# Fitting a nanobody to a DUF3047 protein

The surface this nanobody covers is a patchwork of strands and loops, with charged side chains, exposed backbone and a tryptophan. It belongs to a DUF3047 domain-containing protein from Cyanophyceae.

Target sequence: MKRLLTLSLMGLLLSPALTLPALSQPASTARPNIRSYIGLSYRILPKGFKDNGGWVVKGGRYRADFVQRGNTRMIWFTKVLPWNRGGAVPVQVVDVMELPTFPRTQELHYAFCRLNDVNDRQIFAIAQATNEDIRTNIVRAWRANTKTEKFEPISTKGVACLQI

Starting nanobody: QVQLVESGGGLVQAGGSLRLSCAASGRILSDYIVAWFRRAPGKEREFVAAIFWAIDISYYTDSVKGRFTISRDHAKNTVSLQMNSLRPEDTAVYYCAAVDLENSANLEFDSWGQGTRVTVSA

Predicted structure:
């Protein structure tokens, strides 16, 4: 079984000269437009992007990838494209979100989450860290929805994630 | 890592058929793409065909479409390549390769068999 990648809270030691990160983007400092990556196709991540892992969202054609450029940490929702030539398999970005931030007492879980006791690899969630095998205290949850090809916030009710 | 072993290569006359098999061991291919590549003498390795393990979607290079069929057998943990209407230009060492879809954002084939030789005589 593949290891669950547990993401620690991102330490933002670089306070921007712009307004606080918890505030709306100020007019004087442009945030990277990460939504501009939607539609990007590639076989190998373009130069300047770092691969921080990911998971298969649905076992045929979709992944979610933790991708970083500089100090910007993202989740890219990707699908496999048809191909007829060799090399790495081509993919297309269908959605992008910023990696959510959370305190050190919390964890991001993916790949092994369920809704109402039904396993669903589309679900990922922030949960309170515990020593138990199943996380049930879910703070925030999303679906990488393969039907809409979008990251969608969802209710935490009935969501649980296995610690692997 | 998955380990891959090819079989079924040999000598065949043009117009003939061969069936290649790729047996996987070490793990089940649940979230993999498995592909055949080939290398003719003096040439670069080229893509032939690929199949998703979890769903019945496959892709082919143009020169083999309609002649080659890739398939999978979940029970045997194998992928096969049925090669019909063989031509001398199909002469190559055929390699089975796999990429674990869980591996990384870059879906590079990183598990390779040793290859099986196919020779198509005129």
């Amino acid at each position: 079984m593949k290891r669950l990648l547990t993401l620690s809270l991102m330490g933002l030691l670089l306070s921007p000269a712009l307004t606080l990160p918890a505030l709306s983007q100020p007019a004087s400092t442009a945030r990277p437009n990460i939504r501009s990556y939607i539609g990007l196709s590639y076989r190998i991540l373009p130069k300047g992007f770092k691969d921080n892992g990911g998971w298969v969202v649905k076992g045929g054609r979709y992944r979610a990838d933790f991708v970083q450029r500089g100090n910007t940490r993202m989740i890219w929702f990707t699908k496999v494209l048809p191909w007829n030539r060799g090399g790495a398999v081509p993919v297309q970005v269908v959605d992008v979100m910023e990696l959510p931030t959370f305190p050190r007492t919390q964890e991001l879980h993916y790949a092994f989450c369920r809704l109402n006791d039904v396993n669903d690899r589309q679900i990922f969630a922030i949960a309170q860290a515990t020593n138990e095998d199943i996380r049930t205290n879910i703070v925030r949850a999303w679906r990488a929805n393969t039907k809409t090809e979008k990251f969608e916030p969802i209710s935490t009710k009935g969501v649980a994630c296995l610690q692997i | 890592q998955v380990q891959l072993v090819e079989s079924g290569g040999g000598l065949v006359q043009a117009g003939g058929s061969l069936r290649l098999s790729c047996a996987a061991s070490g793990r089940i291919l649940s979230d993999y793409i498995v592909a055949w590549f080939r290398r003719a003498p003096g040439k670069e390795r080229e893509f032939v065909a690929a199949i998703f393990w979890a769903i019945d979607i496959s892709y082919y290079t143009d020169s083999v479409k309609g002649r080659f069929t890739i398939s999978r057998d979940h029970a045997k943990n194998t992928v096969s390549l049925q090669m019909n209407s063989l031509r001398p230009e199909d002469t190559a060492v055929y390699y089975c390769a796999a990429v674990d879809l869980e591996n990384s954002a870059n879906l590079e084939f990183d598990s390779w068999g040793q290859g099986t030789r196919v020779t198509v005589s005129a």

Numbering is sequential along each chain and follows no antibody scheme. However plausible they look, all structures and binding effects here are computed, not measured. Each round compares one nanobody substitution with the baseline, the best design so far.

## Along the CDR3 loop

Round 1. Is S to Y at position 104 beneficial, detrimental or neutral?

Prediction: Strongly detrimental. The backbone of S104 hydrogen-bonds to target R63, while the tyrosine variant has no reliable bound structure. A large ring may not fit where the loop runs so close to the target.

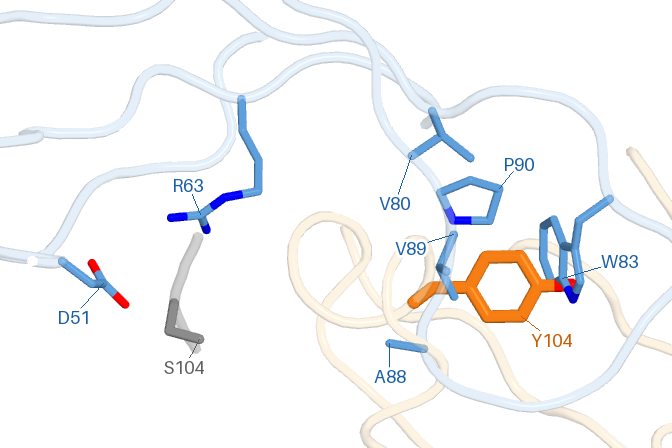
S (gray) to Y (orange) at position 104, overlaid on the baseline pose, with target residues including D51, R63 and V89 in blue. Each close-up shows one of several predicted models, with close polar atoms joined by dashes; the description keeps to bonds found in a majority of the models.

Round 2. Should E to I at position 102 be considered a gain-of-binding variant?

Prediction: No, binding is about the same, and the baseline stays. E102 rests against target V56 and forms a salt bridge with target R121. Isoleucine only grazes target V56 and R63, but nanobody D31 now pairs with R121, which may compensate.

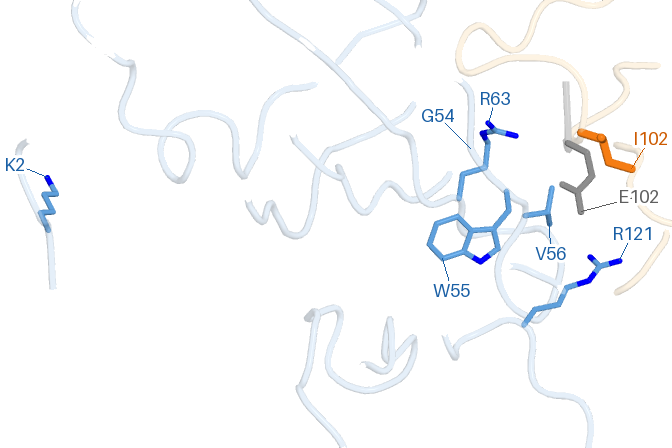
E to I at position 102, with target V56, R63 and R121.

Round 3. Would E to W at position 108 be a gain or a loss for binding?

Prediction: A large loss. E108 lies against target I44. Tryptophan might seem a good partner for that hydrophobic side chain, but the variant cannot be placed with confidence, leaving the cause unclear.

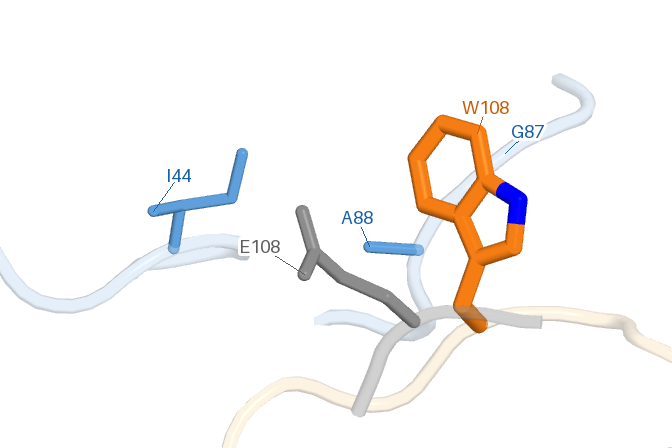
E to W at position 108, with target I44, G87 and A88.

Round 4. Is N to I at position 106 an improvement or a regression?

Prediction: A severe regression. N106 touches target I44 and hydrogen-bonds to the backbone of target L45. Isoleucine's side chain cannot make that bond, which may be part of why no convincing complex emerges.

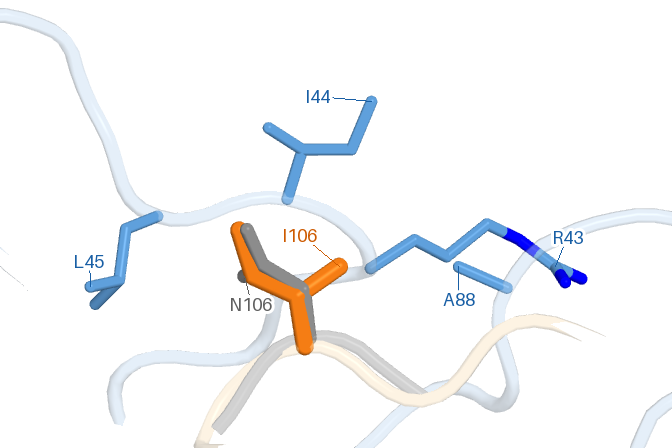
N to I at position 106, with target R43, I44 and L45.

## CDR2 and CDR1 beside the target's glycine loop

Round 5. Does I to D at position 55 disrupt association with the target?

Prediction: No, association is essentially unaffected. In CDR2, I55 only brushes target R61, whereas aspartate forms a salt bridge with it. Nanobody T61 and D62 also gain contacts with target N84. The cost of pulling polar groups from water may cancel the benefit, and the substitution is not kept.

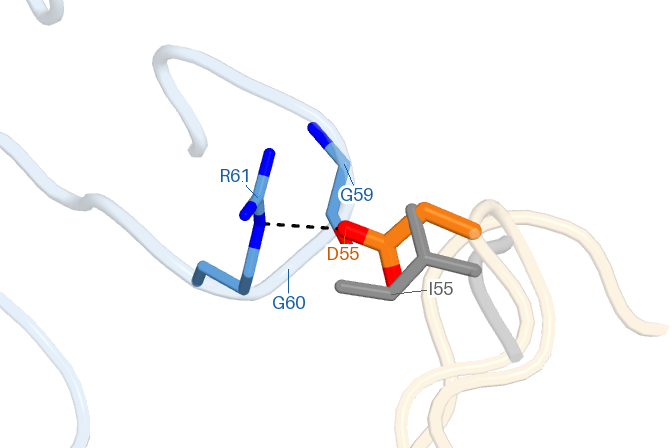
I to D at position 55, with target G59, G60 and R61.

Round 6. Which label fits D to T at position 31: beneficial, detrimental or neutral?

Prediction: Beneficial, and T31 joins the baseline. Both residues sit against target V56 from CDR1, but uncharged threonine, with its methyl group, plausibly suits valine better. Hydrogen bonds also appear from nanobody D62 to target N84 and from nanobody S104 to target D51.

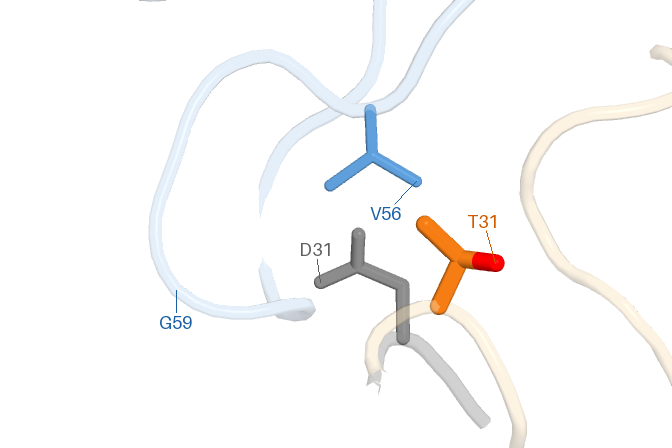
D to T at position 31, with target V56 and G59.

## CDR3 against the target's backbone

Round 7. Does L to H at position 101 count as a gain-of-binding variant?

Prediction: No, it loses binding heavily. L101 nestles against target G60 while its backbone hydrogen-bonds to target R63. With histidine there is no dependable pose, suggesting that a polar ring is a poor substitute here.

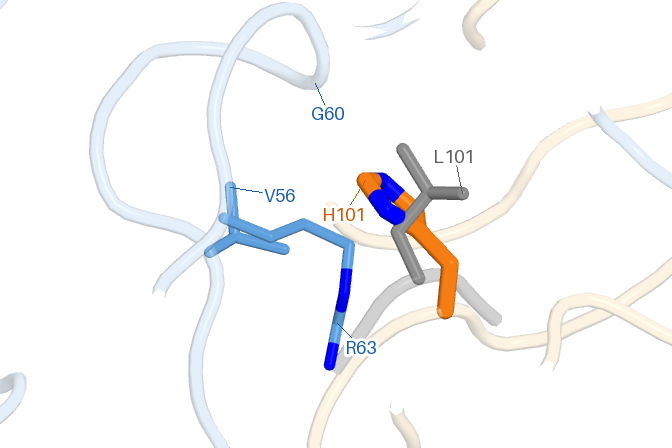
L to H at position 101, with target V56, G60 and R63.

Round 8. Would N to S at position 106 bring a gain or a loss?

Prediction: A large loss. Serine keeps the contact with target I44 and the hydrogen bond to the target's L45 backbone, but no longer packs against L45. Together with round 4, this suggests that asparagine's reach and polarity both matter.

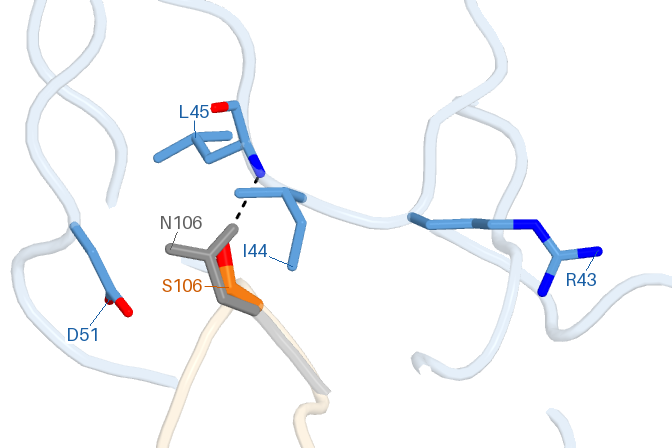
N to S at position 106, with target I44, L45 and D51.

Round 9. For binding, is E to L at position 102 an improvement or a regression?

Prediction: A major regression. In this baseline, E102 touches target W55, hydrogen-bonds to the target's V56 backbone and pairs with target R121. The leucine variant yields no trustworthy complex. Isoleucine was tolerated, so lost charge alone is not the explanation. Shape may matter, or the absence of nanobody D31 as a backup partner for R121.

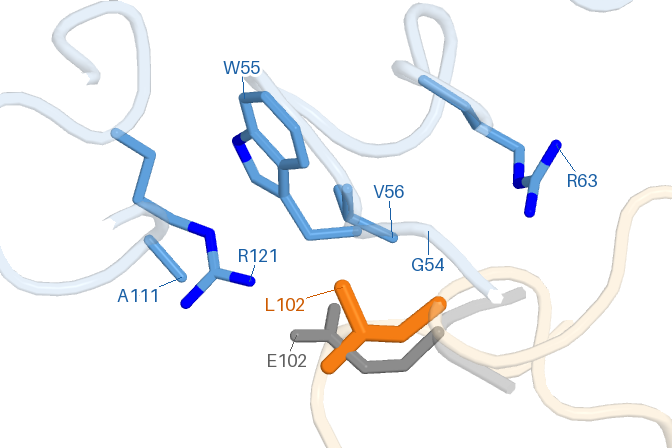
E to L at position 102, overlaid on the baseline pose, with target W55, V56 and R121.

## The target's W83 loop and neighboring strands

Round 10. Does Y to R at position 59 disrupt association?

Prediction: Yes, severely. In CDR2, Y59 leans on target P82 and W83, whose rings are natural partners for an aromatic side chain. The arginine variant has no reliable placement, perhaps because a flexible, charged chain fits this patch poorly.

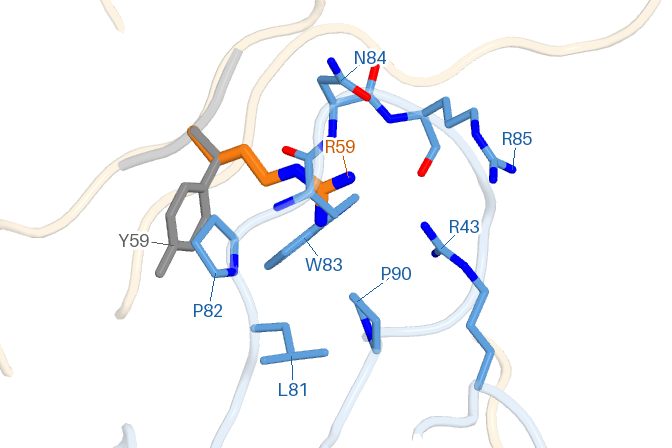
Y to R at position 59, overlaid on the baseline pose, with target P82, W83 and R85.

Round 11. Is N to G at position 103 beneficial, detrimental or neutral?

Prediction: Beneficial, so G103 is carried forward. In CDR3, N103 hardly reaches target G53, while glycine makes a backbone-to-backbone hydrogen bond with target G54. Shedding the side chain probably lets the loop settle against that strand.

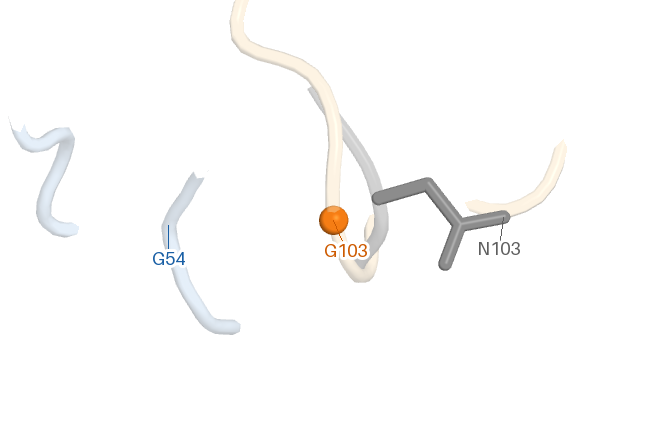
N to G at position 103, with target G54.

Round 12. Should L to N at position 101 be considered a gain-of-binding variant?

Prediction: No, binding falls sharply. Asparagine keeps the backbone bond to target R63, touches target V56 and R63, and trades packing against target G60 for a hydrogen bond to its backbone. Among other shifts, nanobody I33 loses contact with target W83. The new interactions apparently cannot replace leucine's nonpolar fit.

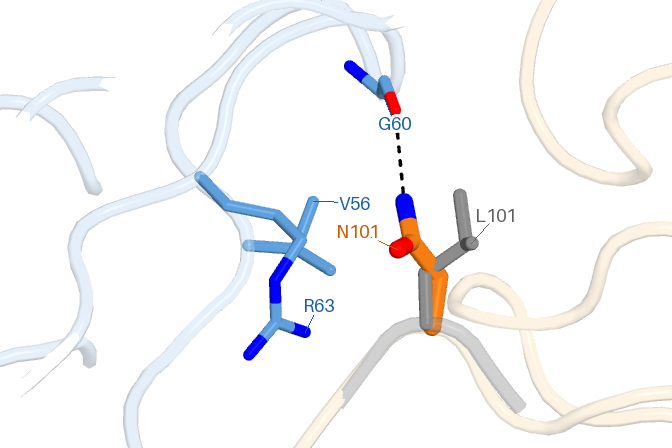
L to N at position 101, with target V56, G60 and R63.

Round 13. Would S to T at position 58 be a gain or a loss?

Prediction: Neither one, and S58 stays. Neither residue holds a lasting target contact from this CDR2 position, which likely explains the tie.

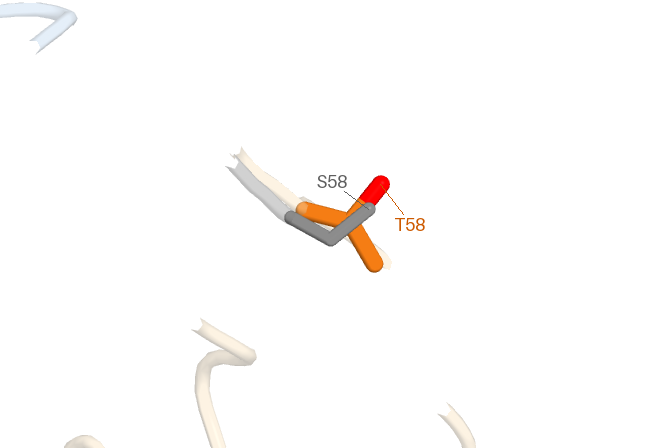
S to T at position 58, with no target residue near enough to draw.

Round 14. Is F to M at position 109 an improvement or a regression over the baseline?

Prediction: An improvement, and M109 is kept. In CDR3, F109 contacts target G87 and V89, whereas methionine meets target W83. Nanobody A35 and F37 also close in on W83, and nanobody Y59 reaches target V80. In exchange, nanobody I33 leaves W83 and nanobody D62 loses its bond to target N84. Flexible methionine may allow snugger packing around the tryptophan.

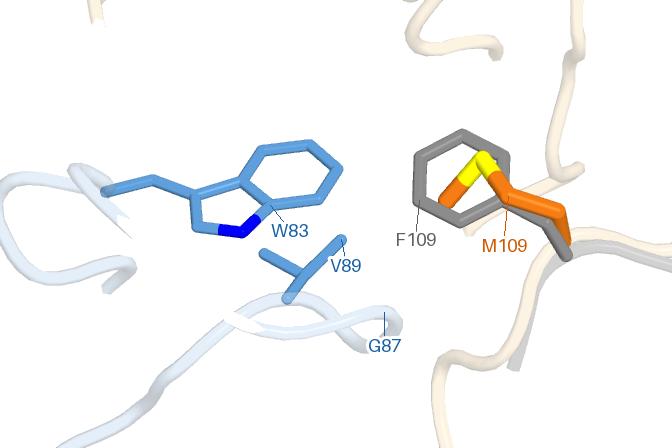
F to M at position 109, with target W83, G87 and V89.

Round 15. Does Y to V at position 59 disrupt association with the target?

Prediction: Yes, greatly. Y59 spans target V80, P82 and W83, but valine reaches only W83. Nearby packing shifts too, with nanobody A35 and F37 leaving W83 as nanobody I33 returns. Since arginine also fares badly, tyrosine's broad ring seems important.

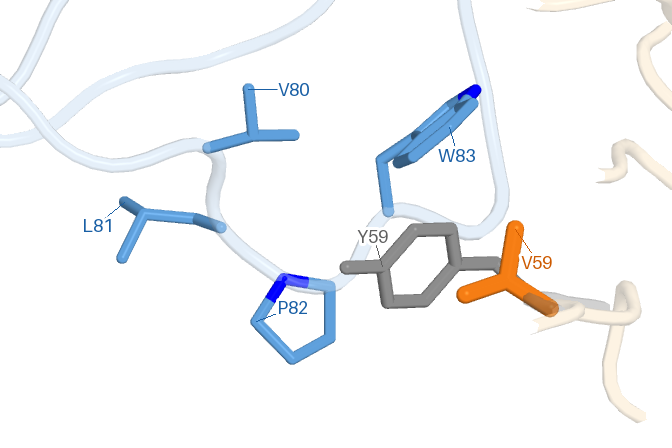
Y to V at position 59, with target V80, P82 and W83.

Round 16. Which label fits L to Q at position 101: beneficial, detrimental or neutral?

Prediction: Detrimental, though less so than histidine or asparagine. Glutamine retains this CDR3 position's packing against target G60 and its backbone bond to target R63, adding contact with target V56 and a hydrogen bond to the G60 backbone. All three replacements are more polar than leucine, so burying a polar group here may cost more than it returns.

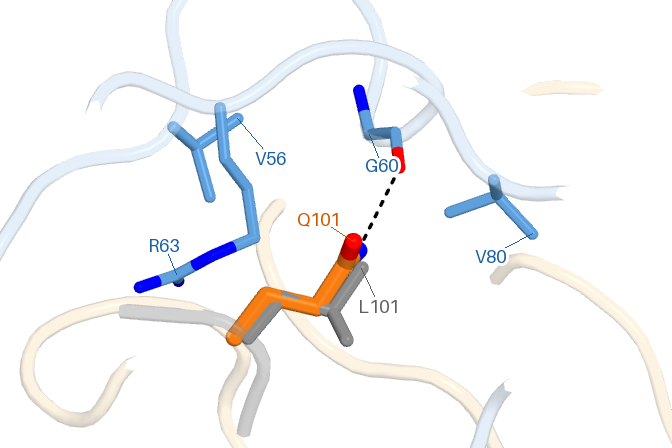
L to Q at position 101, with target V56, G60 and R63.

## The interface as a whole

The best design comes from round 14 and combines D to T at position 31, N to G at position 103 and F to M at position 109. It is predicted to bind far better than the start, with a confidently modelled interface.

Final nanobody: QVQLVESGGGLVQAGGSLRLSCAASGRILSTYIVAWFRRAPGKEREFVAAIFWAIDISYYTDSVKGRFTISRDHAKNTVSLQMNSLRPEDTAVYYCAAVDLEGSANLEMDSWGQGTRVTVSA

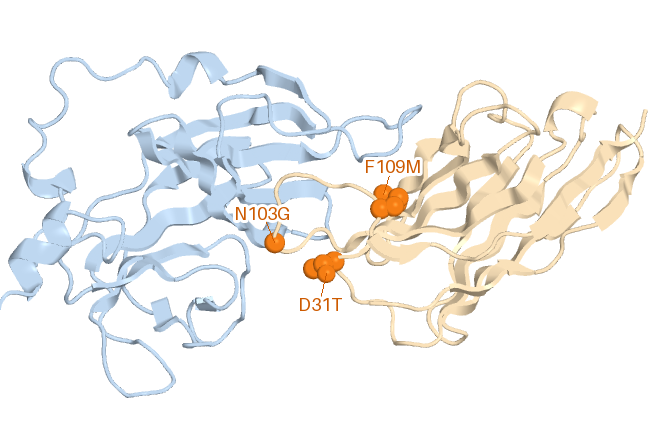
The final complex, with the target pale blue, the nanobody pale orange and the substitutions at positions 31, 103 and 109 as orange spheres.

The predictions favor a binder that surrounds target W83 with nonpolar side chains: A35, F37, F47 and A50, plus a broad ring at 59 and a flexible methionine at 109. They also favor a CDR3 that follows the target closely, with leucine at 101, glycine at 103, a small serine at 104 and asparagine at 106, supported by backbone hydrogen bonds from A105 and L107. Near target V56, the preferred pairing is threonine at 31 with glutamate at 102, which supplies a partner for target R121.

They argue against polar residues at binder position 101, bulky aromatics at 104 or 108, leucine at 102 alongside T31, and replacing Y59 or N106. An extra hydrogen bond or salt bridge does not, by itself, ensure better predicted binding.